Q: The target is a NUDIX domain-containing protein from Streptomyces: MHSDHDNKRPGHRRIGALLLIRNPDGAVLLVKPSYRKHWQLVGGGVRPGELVPHAALREAAEETGLADVGVGDLLAVDHIAANPKSGAAEGFNFILDGGVLASDAPITLPDPAPGEEEPELTDWKFVPPNELGDYCNPVQHRRICAALAVLDDPSQRAYLAEGQPVTPYSKPRA

The starting minibinder is: SDESPEDDDYEAAVKKLQALLDKMKKDGATVEEADEAAEITMKYVQKLDQDDDDDDSPYDNALRKIHKGFKRLKRELEAQ

This is the structural model for those sequences.
């Protein structure tokens, strides 16, 4: 009895696959997009027919130049509302555990796309958790911190909206 | 009539700036005109960065390409 939805042409949602990659000191790998002030997690858009973990692996290999970055547990799902100002569609970002890389891992950022002079990413850095707010915008900062909290306490699961936990109607844990 | 009311409409900005770039490439421009257009385009890129928390706006790619186009045009005009 759900005849009010179009199963043949469902609404589009953006799906992002992001990886929380750390070094042995617990610093988080961030990358710098060329036209943005803020840094972000390794990752990108999930293609039609592609599984989220497969997109995460593909993006990691492309953005780090390392074939051996793995994908572990799902840490967080972050619901992003459509943004009328920017034109960005509603979507979901899946943050997956990308494991630990050596601090001196030979990360190589991708070359510019064909026909472009500037690369999409201009820098990378392992950033200590207490410095993340200096690199990331507030939404990205909150989602990374939520994912880190899941690593510290796997009984938690982070379902987020704009990087903030979705508050249940029930009483919080004592 | 006044273009100011659409300054925060990214779709309209992309269309106007792309048309301007195409016209300058076809009809010519001064270095100062290309430089000013590049600055205006970069202001939209920066404003979009503030408005697009997740960096997924479809207008981001378009604005960056237009900005690169004005910068390239400026360099070509400087070499004349």
């Amino acid at each position: 009895m759900h005849s009010d939805h179009d199963n043949k042409r469902p609404g589009h949602r953006r799906i992002g696959a992001l990886l929380l990659i750390r070094n042995p000191d617990g610093a988080v790998l961030l990358v710098k997009p060329s036209y943005r002030k803020h840094w972000q997690l390794v990752g990108g858009g999930v293609r039609p027919g592609e599984l989220v973990p497969h997109a995460a692996l593909r993006e990691a290999a492309e953005e780090t130049g390392l074939a051996d970055v793995g994908v572990g547990d799902l840490l967080a799902v972050d619901h992003i509302a459509a943004n009328p100002k920017s034109g960005a569609a509603e979507g979901f970002n899946f943050i997956l555990d990308g494991g630990v890389l050596a601090s001196d891992a030979p990360i190589t950022l991708p070359d510019p796309a064909p026909g472009e002079e500037e690369p999409e990413l201009t820098d990378w850095k392992f950033v200590p958790p207490n410095e993340l707010g200096d690199y990331c915008n507030p939404v990205q900062h909150r989602r990374i911190c939520a994912a880190l909290a899941v690593l510290d306490d796997p009984s938690q699961r982070a379902y987020l909206a704009e990087g903030q936990p979705v508050t249940p109607y029930s009483k919080p844990r004592a | 009539s006044d273009e100011s009311p659409e300054d925060d409409d990214y779709e309209a900005a992309v269309k106007k700036l792309q048309a301007l770039l195409d016209k300058m490439k076809k009809d010519g421009a001064t270095v100062e005109e290309a430089d000013e257009a590049a600055e205006i385009t970069m202001k939209y890129v920066q404003k979009l960065d503030q408005d697009d928390d997740d960096d997924d706006s479809p207008y981001d790619n378009a604005l960056r390409k237009i900005h690169k186009g004005f910068k390239r045009l400026k360099r070509e005009l400087e070499a004349q």

All structures and outcomes here are computed predictions, untested by experiment.

What happens in the first round, with the binder change D60L?

A: D60, in helix 3, forms a salt bridge with target R36. The change is predicted to improve binding, and this variant becomes the reference, the design that later changes build on and are compared with. Leucine rests against R36, which suggests that covering the arginine's side chain is worth more here than pairing with its charge.

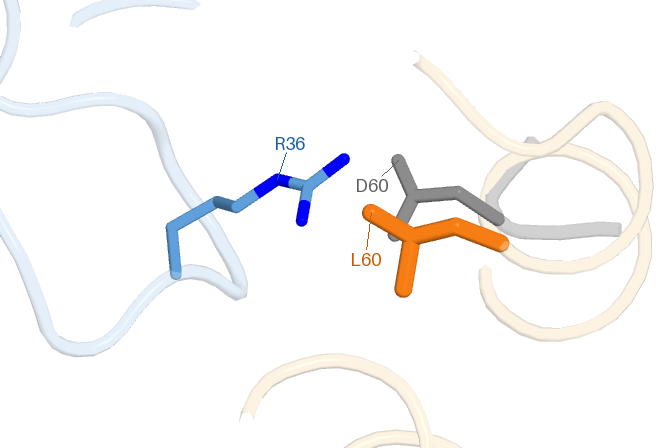
D60L beside target R36, with the old side chain gray, the new one orange and target residues blue. Only one of the repeated predictions is pictured each time, with dashes for its possible hydrogen bonds; the discussion ignores those that don't recur across predictions.

Q: What about S57V, in the loop before helix 3?

A: S57 touches target S86 and hydrogen-bonds to its backbone. Predicted affinity decreases sharply, so serine stays. The variant cannot be placed reliably on the target, perhaps because valine lacks the hydroxyl that pins this loop down.

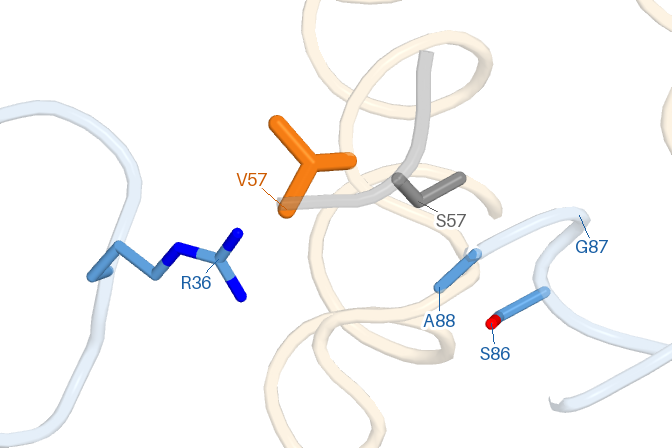
S57V laid onto the earlier pose, with target R36, S86, G87 and A88.

Q: And L48E together with R72P?

A: L48, in helix 2, lies against target S86, while R72, in helix 3, only grazes target G115. The pair is predicted to impair binding severely and is dropped. No dependable binding arrangement emerges. A charge at a packing site or a proline within a helix could each be responsible.

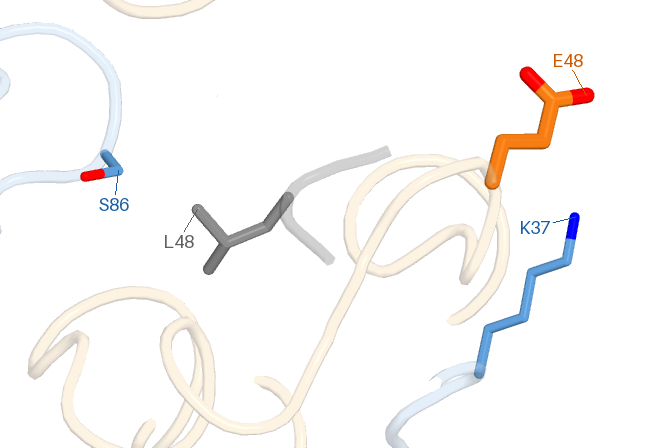
L48E laid onto the earlier pose, with target K37 and S86.

Q: What does D49E do?

A: D49, in helix 2, lies against target R36, forms a salt bridge with it and hydrogen-bonds to the backbone of target K37. Predicted affinity decreases, and the reference stands. Glutamate finds no lasting partner, and the binder shifts, losing its salt bridges to target E116 and E117. Since the charge is unchanged, side-chain length probably matters here.

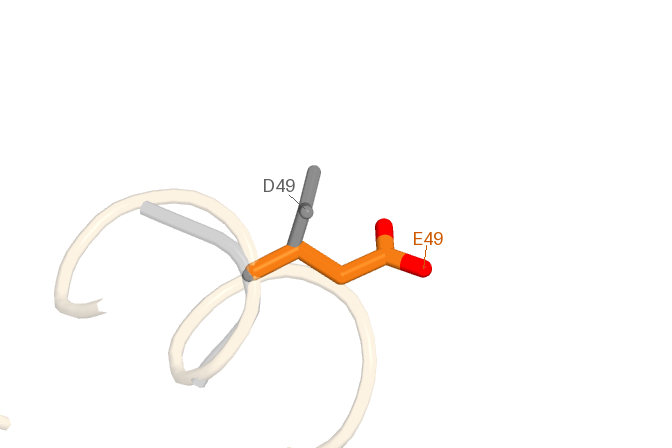
D49E, with the old binder laid onto the new pose.

Q: How does the loop change D53R fare?

A: D53 hydrogen-bonds to target N137. Predicted affinity is about the same, so the change is not kept. Arginine bonds to N137 through its own backbone, which may explain why reversing the charge matters so little.

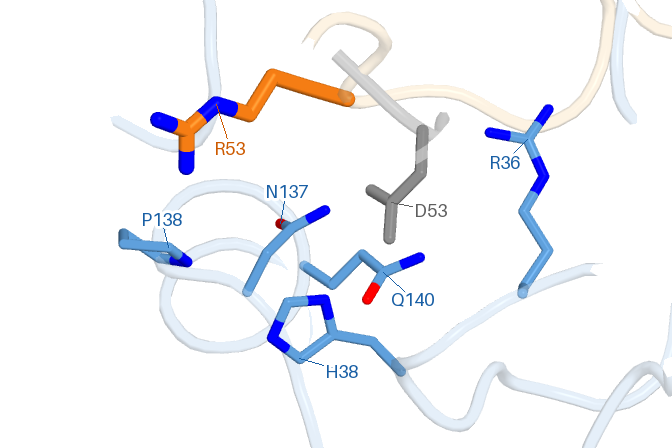
D53R with target R36, H38, N137, P138 and Q140.

Q: What if D53W is combined with D8Q?

A: Besides the bond from D53 to target N137, the reference has D8, in an early loop, against target K85. Predicted affinity holds level, and neither change is adopted. Each new residue only brushes its partner, suggesting that neither aspartate side chain is essential.

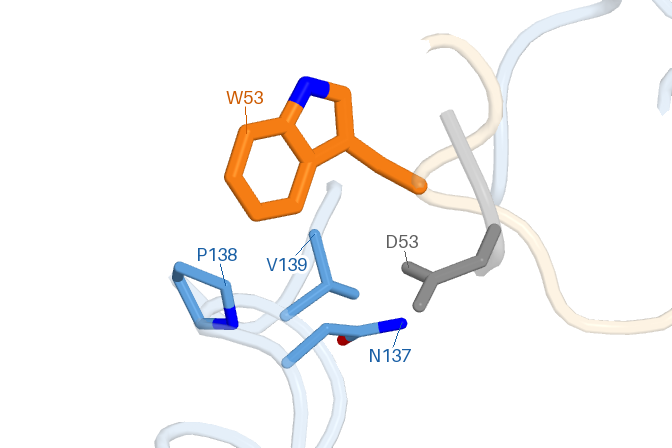
D53W with target N137, P138 and V139, the old binder laid onto the new pose.

Q: What comes of Y59E?

A: Y59, near the start of helix 3, covers target S86 and G87. The change is predicted to impair binding greatly, so tyrosine remains. The binder's placement becomes uncertain. A broad ring probably fits this stretch of small residues in a way that a flexible, charged glutamate cannot.

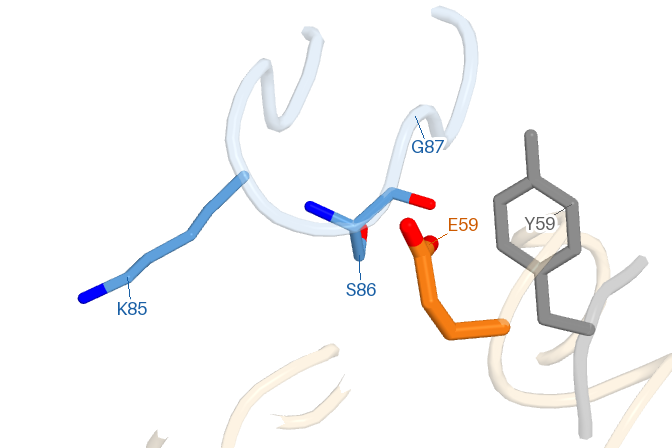
Y59E with target K85, S86 and G87.

Q: And R75N, farther along that helix?

A: R75 makes a salt bridge with target E117. Predicted affinity is essentially unchanged, and the reference keeps arginine. Asparagine hydrogen-bonds to E117, so a neutral polar contact may be enough.

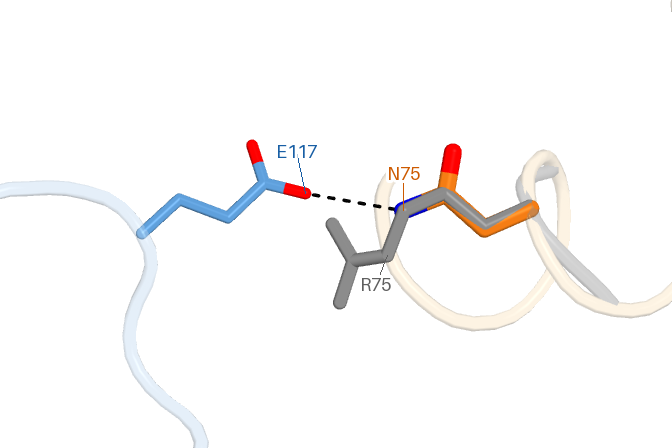
R75N with target E117, the old binder laid onto the new pose.

Q: How about L48F with R75L?

A: L48 touches target S86, and R75 pairs with target E117. Together the changes are predicted to impair binding and are set aside. Phenylalanine still meets S86, but leucine makes no persistent contact. The cost could come from the lost polar link, the bulkier ring or both.

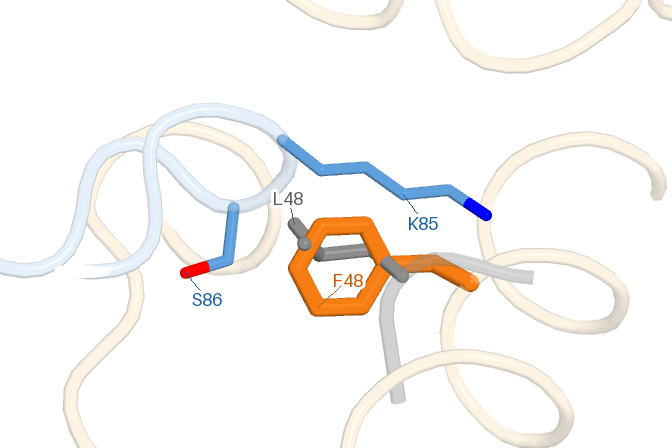
L48F with target K85 and S86.

Q: What is the effect of D51L?

A: In the reference, D51 at the end of helix 2 hardly reaches target N83. Predicted affinity increases, and D51L joins D60L in the reference. Leucine settles against target K85, while binder E6 and D8 gain backbone hydrogen bonds to that lysine. A nonpolar side chain plausibly suits the lysine's hydrocarbon stem and helps position it.

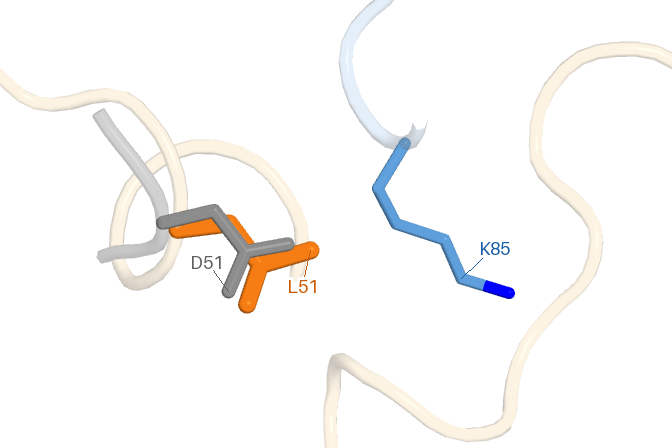
D51L with target K85.

Q: What happens with K71E?

A: K71, in helix 3, has no consistent target partner. The change is predicted to impair binding, so lysine stays. Glutamate has no partner either, but the binder shifts, and its D49 trades its hold on target R36 for a salt bridge with target K37. Repulsion from nearby target E118 is a possible cause, though no direct contact shows it.

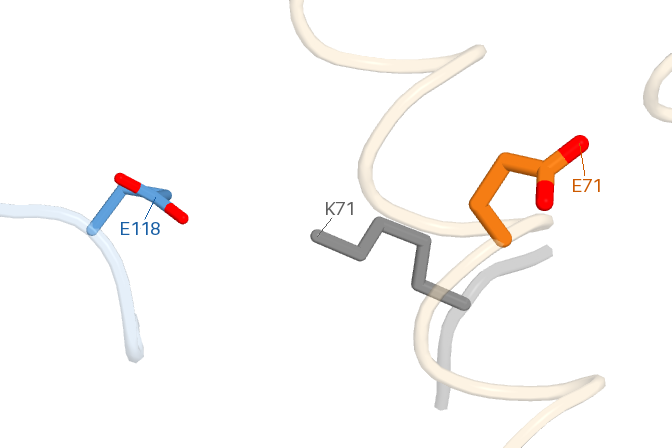
K71E with target E118.

Q: What if L60D puts the original aspartate back?

A: L60 leans on target R36. Predicted affinity decreases steeply, and leucine is retained. The salt bridge to R36 returns, but backbone hydrogen bonds from binder D8 to target K85 and binder D53 to target N137 disappear. As in the first round, packing seems to serve this position better than charge.

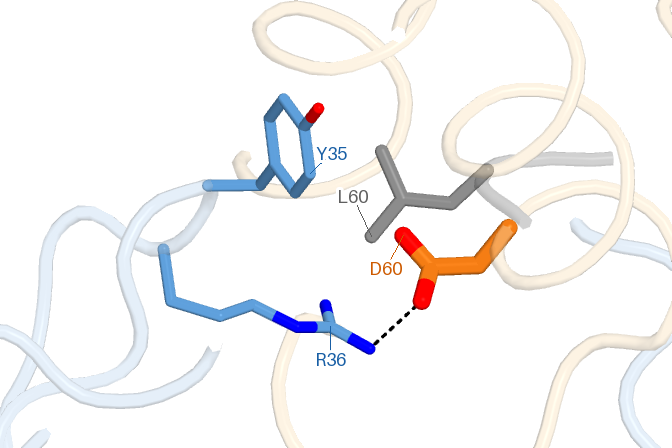
L60D with target Y35 and R36.

Q: How does D53L compare?

A: D53 touches target N137 and bonds to it through its backbone. Predicted affinity hardly moves, leaving the reference as it is. Leucine keeps both contacts and reaches target V139, while binder D52 loses touch with target S86. The added nonpolar contact apparently brings no net benefit.

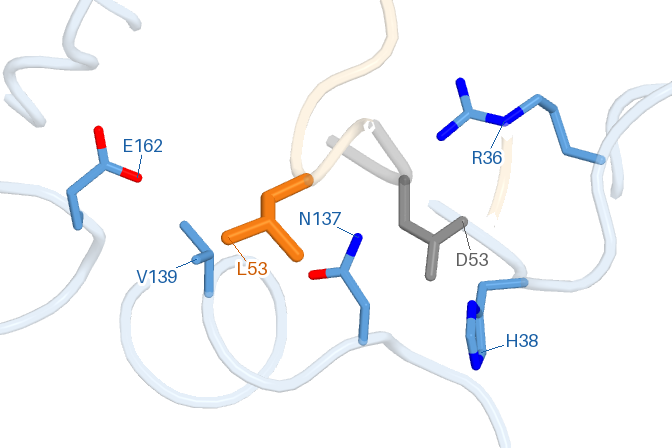
D53L with target R36, H38, N137, V139 and E162.

Q: And R64I?

A: R64, in helix 3, lies on target Y35 and forms a salt bridge with target E120. The change is predicted to improve binding and enters the reference. Isoleucine gives up the bridge but stays on Y35, and binder Y59 gains a backbone-to-backbone hydrogen bond with target S86. A compact hydrophobic group probably suits the target's aromatic ring better than a long, mobile arginine.

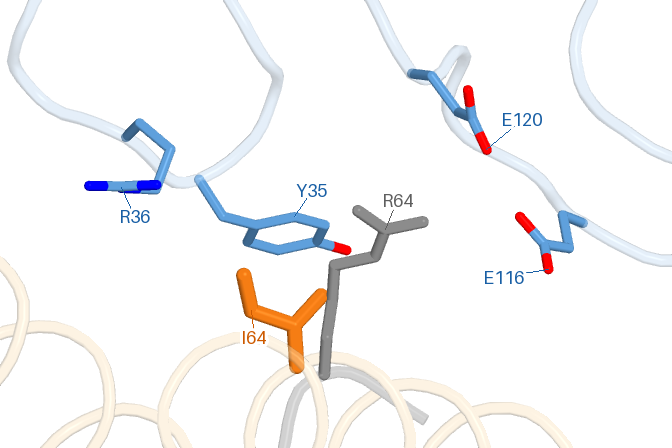
R64I with target Y35, R36, E116 and E120.

Q: What does P58Q do?

A: P58 begins helix 3, against target G87 and A88. Predicted affinity stays much the same, and proline is kept. Glutamine touches only G87, so neither the proline ring nor the A88 contact appears critical.

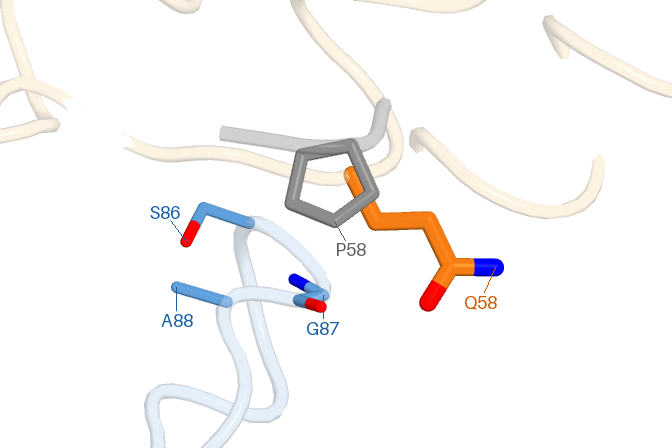
P58Q with target S86, G87 and A88.

Q: What about two loop changes, D52Q and D55M?

A: D52 forms a salt bridge with target R36, while D55 forms one with target R143 and hydrogen-bonds to target Q140. Predicted affinity is similar, so neither is carried forward. Glutamine only skims target R36, S86 and N137, and methionine lies against target L18, Q40 and G44. New packing may offset the lost charge pairs.

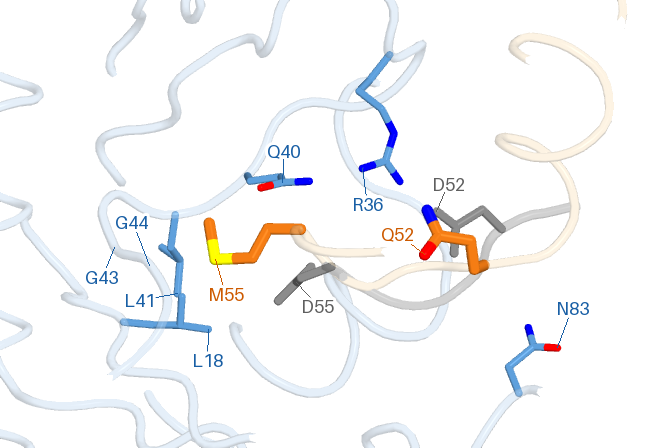
D55M and D52Q with target residues including L18, R36, Q40 and G44.

Q: And D49Q with D55H?

A: D49 holds target R36 and the K37 backbone, and D55 engages target Q140 and R143. Predicted affinity decreases, so both aspartates remain. Glutamine bonds to the backbone of target Y35 instead. Histidine meets target I80 and A88, and its backbone bonds to R36. Losing the D49 contacts would fit the D49E result, but this round cannot separate the two changes.

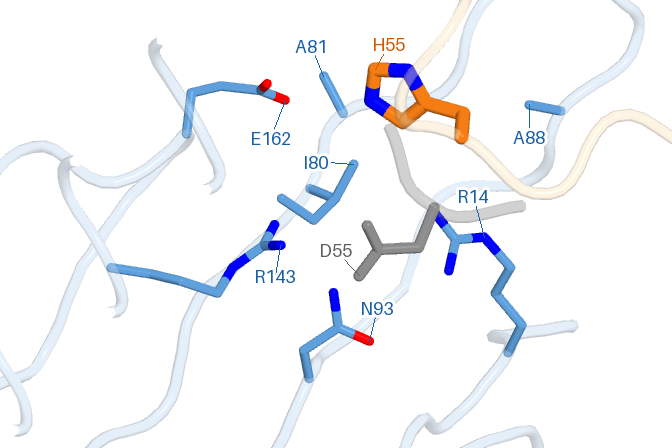
D55H with target residues including R14, I80, A88 and R143.

Q: What results from D52V with D53V?

A: D52 pairs with target R36, while D53 touches target V139 and bonds through its backbone to target N137. The pair is predicted to improve binding, and both enter the reference. V52 rests on R36 and bonds to it through its backbone, and binder D54 gains a similar bond. V53 keeps the old contacts and adds a backbone bond to target Q140. Branched valines may steady the loop in a shape suited to these bonds, though neither can be credited alone.

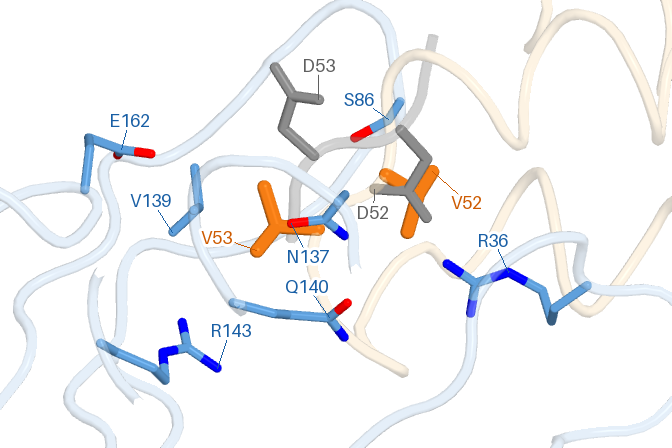
D53V and D52V with target residues including R36, N137, V139 and Q140.

Q: Which design ranks highest overall?

A: The one with D51L, D52V, D53V, D60L and R64I. Its predicted affinity is far above that of the start, and its interface is modelled with confidence: SDESPEDDDYEAAVKKLQALLDKMKKDGATVEEADEAAEITMKYVQKLDQLVVDDDSPYLNALIKIHKGFKRLKRELEAQ

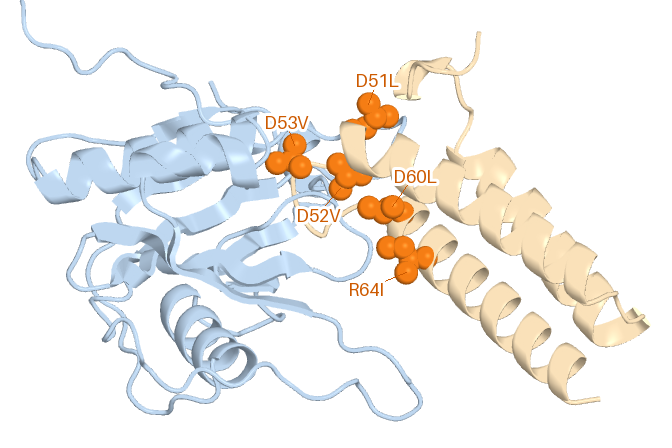
The final complex, with the target pale blue, the binder pale orange and side chains that differ from the start as orange spheres.

Q: So what does this target want from a binder?

A: The predictions favor nonpolar side chains around target Y35 and R36: isoleucine at binder position 64 and leucine at 60, each in place of a salt bridge. They also favor valines together at 52 and 53, where the binder's backbone supplies hydrogen bonds. Leucine is preferred to aspartate at 51, although its contact with target K85 does not persist in the final model.

Some polar contacts appear worth keeping, notably the short aspartate at binder position 49 for target R36 and K37, and serine at 57 for the backbone of target S86. Binder Y59 and L48 supply packing around that same target serine. Binder positions 53 and 58 look tolerant, and 75 accepts asparagine as a partner for target E117.

The predictions argue against valine at binder position 57 and glutamate at 49, 59 or 71. They also disfavor L48E with R72P, L48F with R75L, and D49Q with D55H, although each of those verdicts applies only to the pair.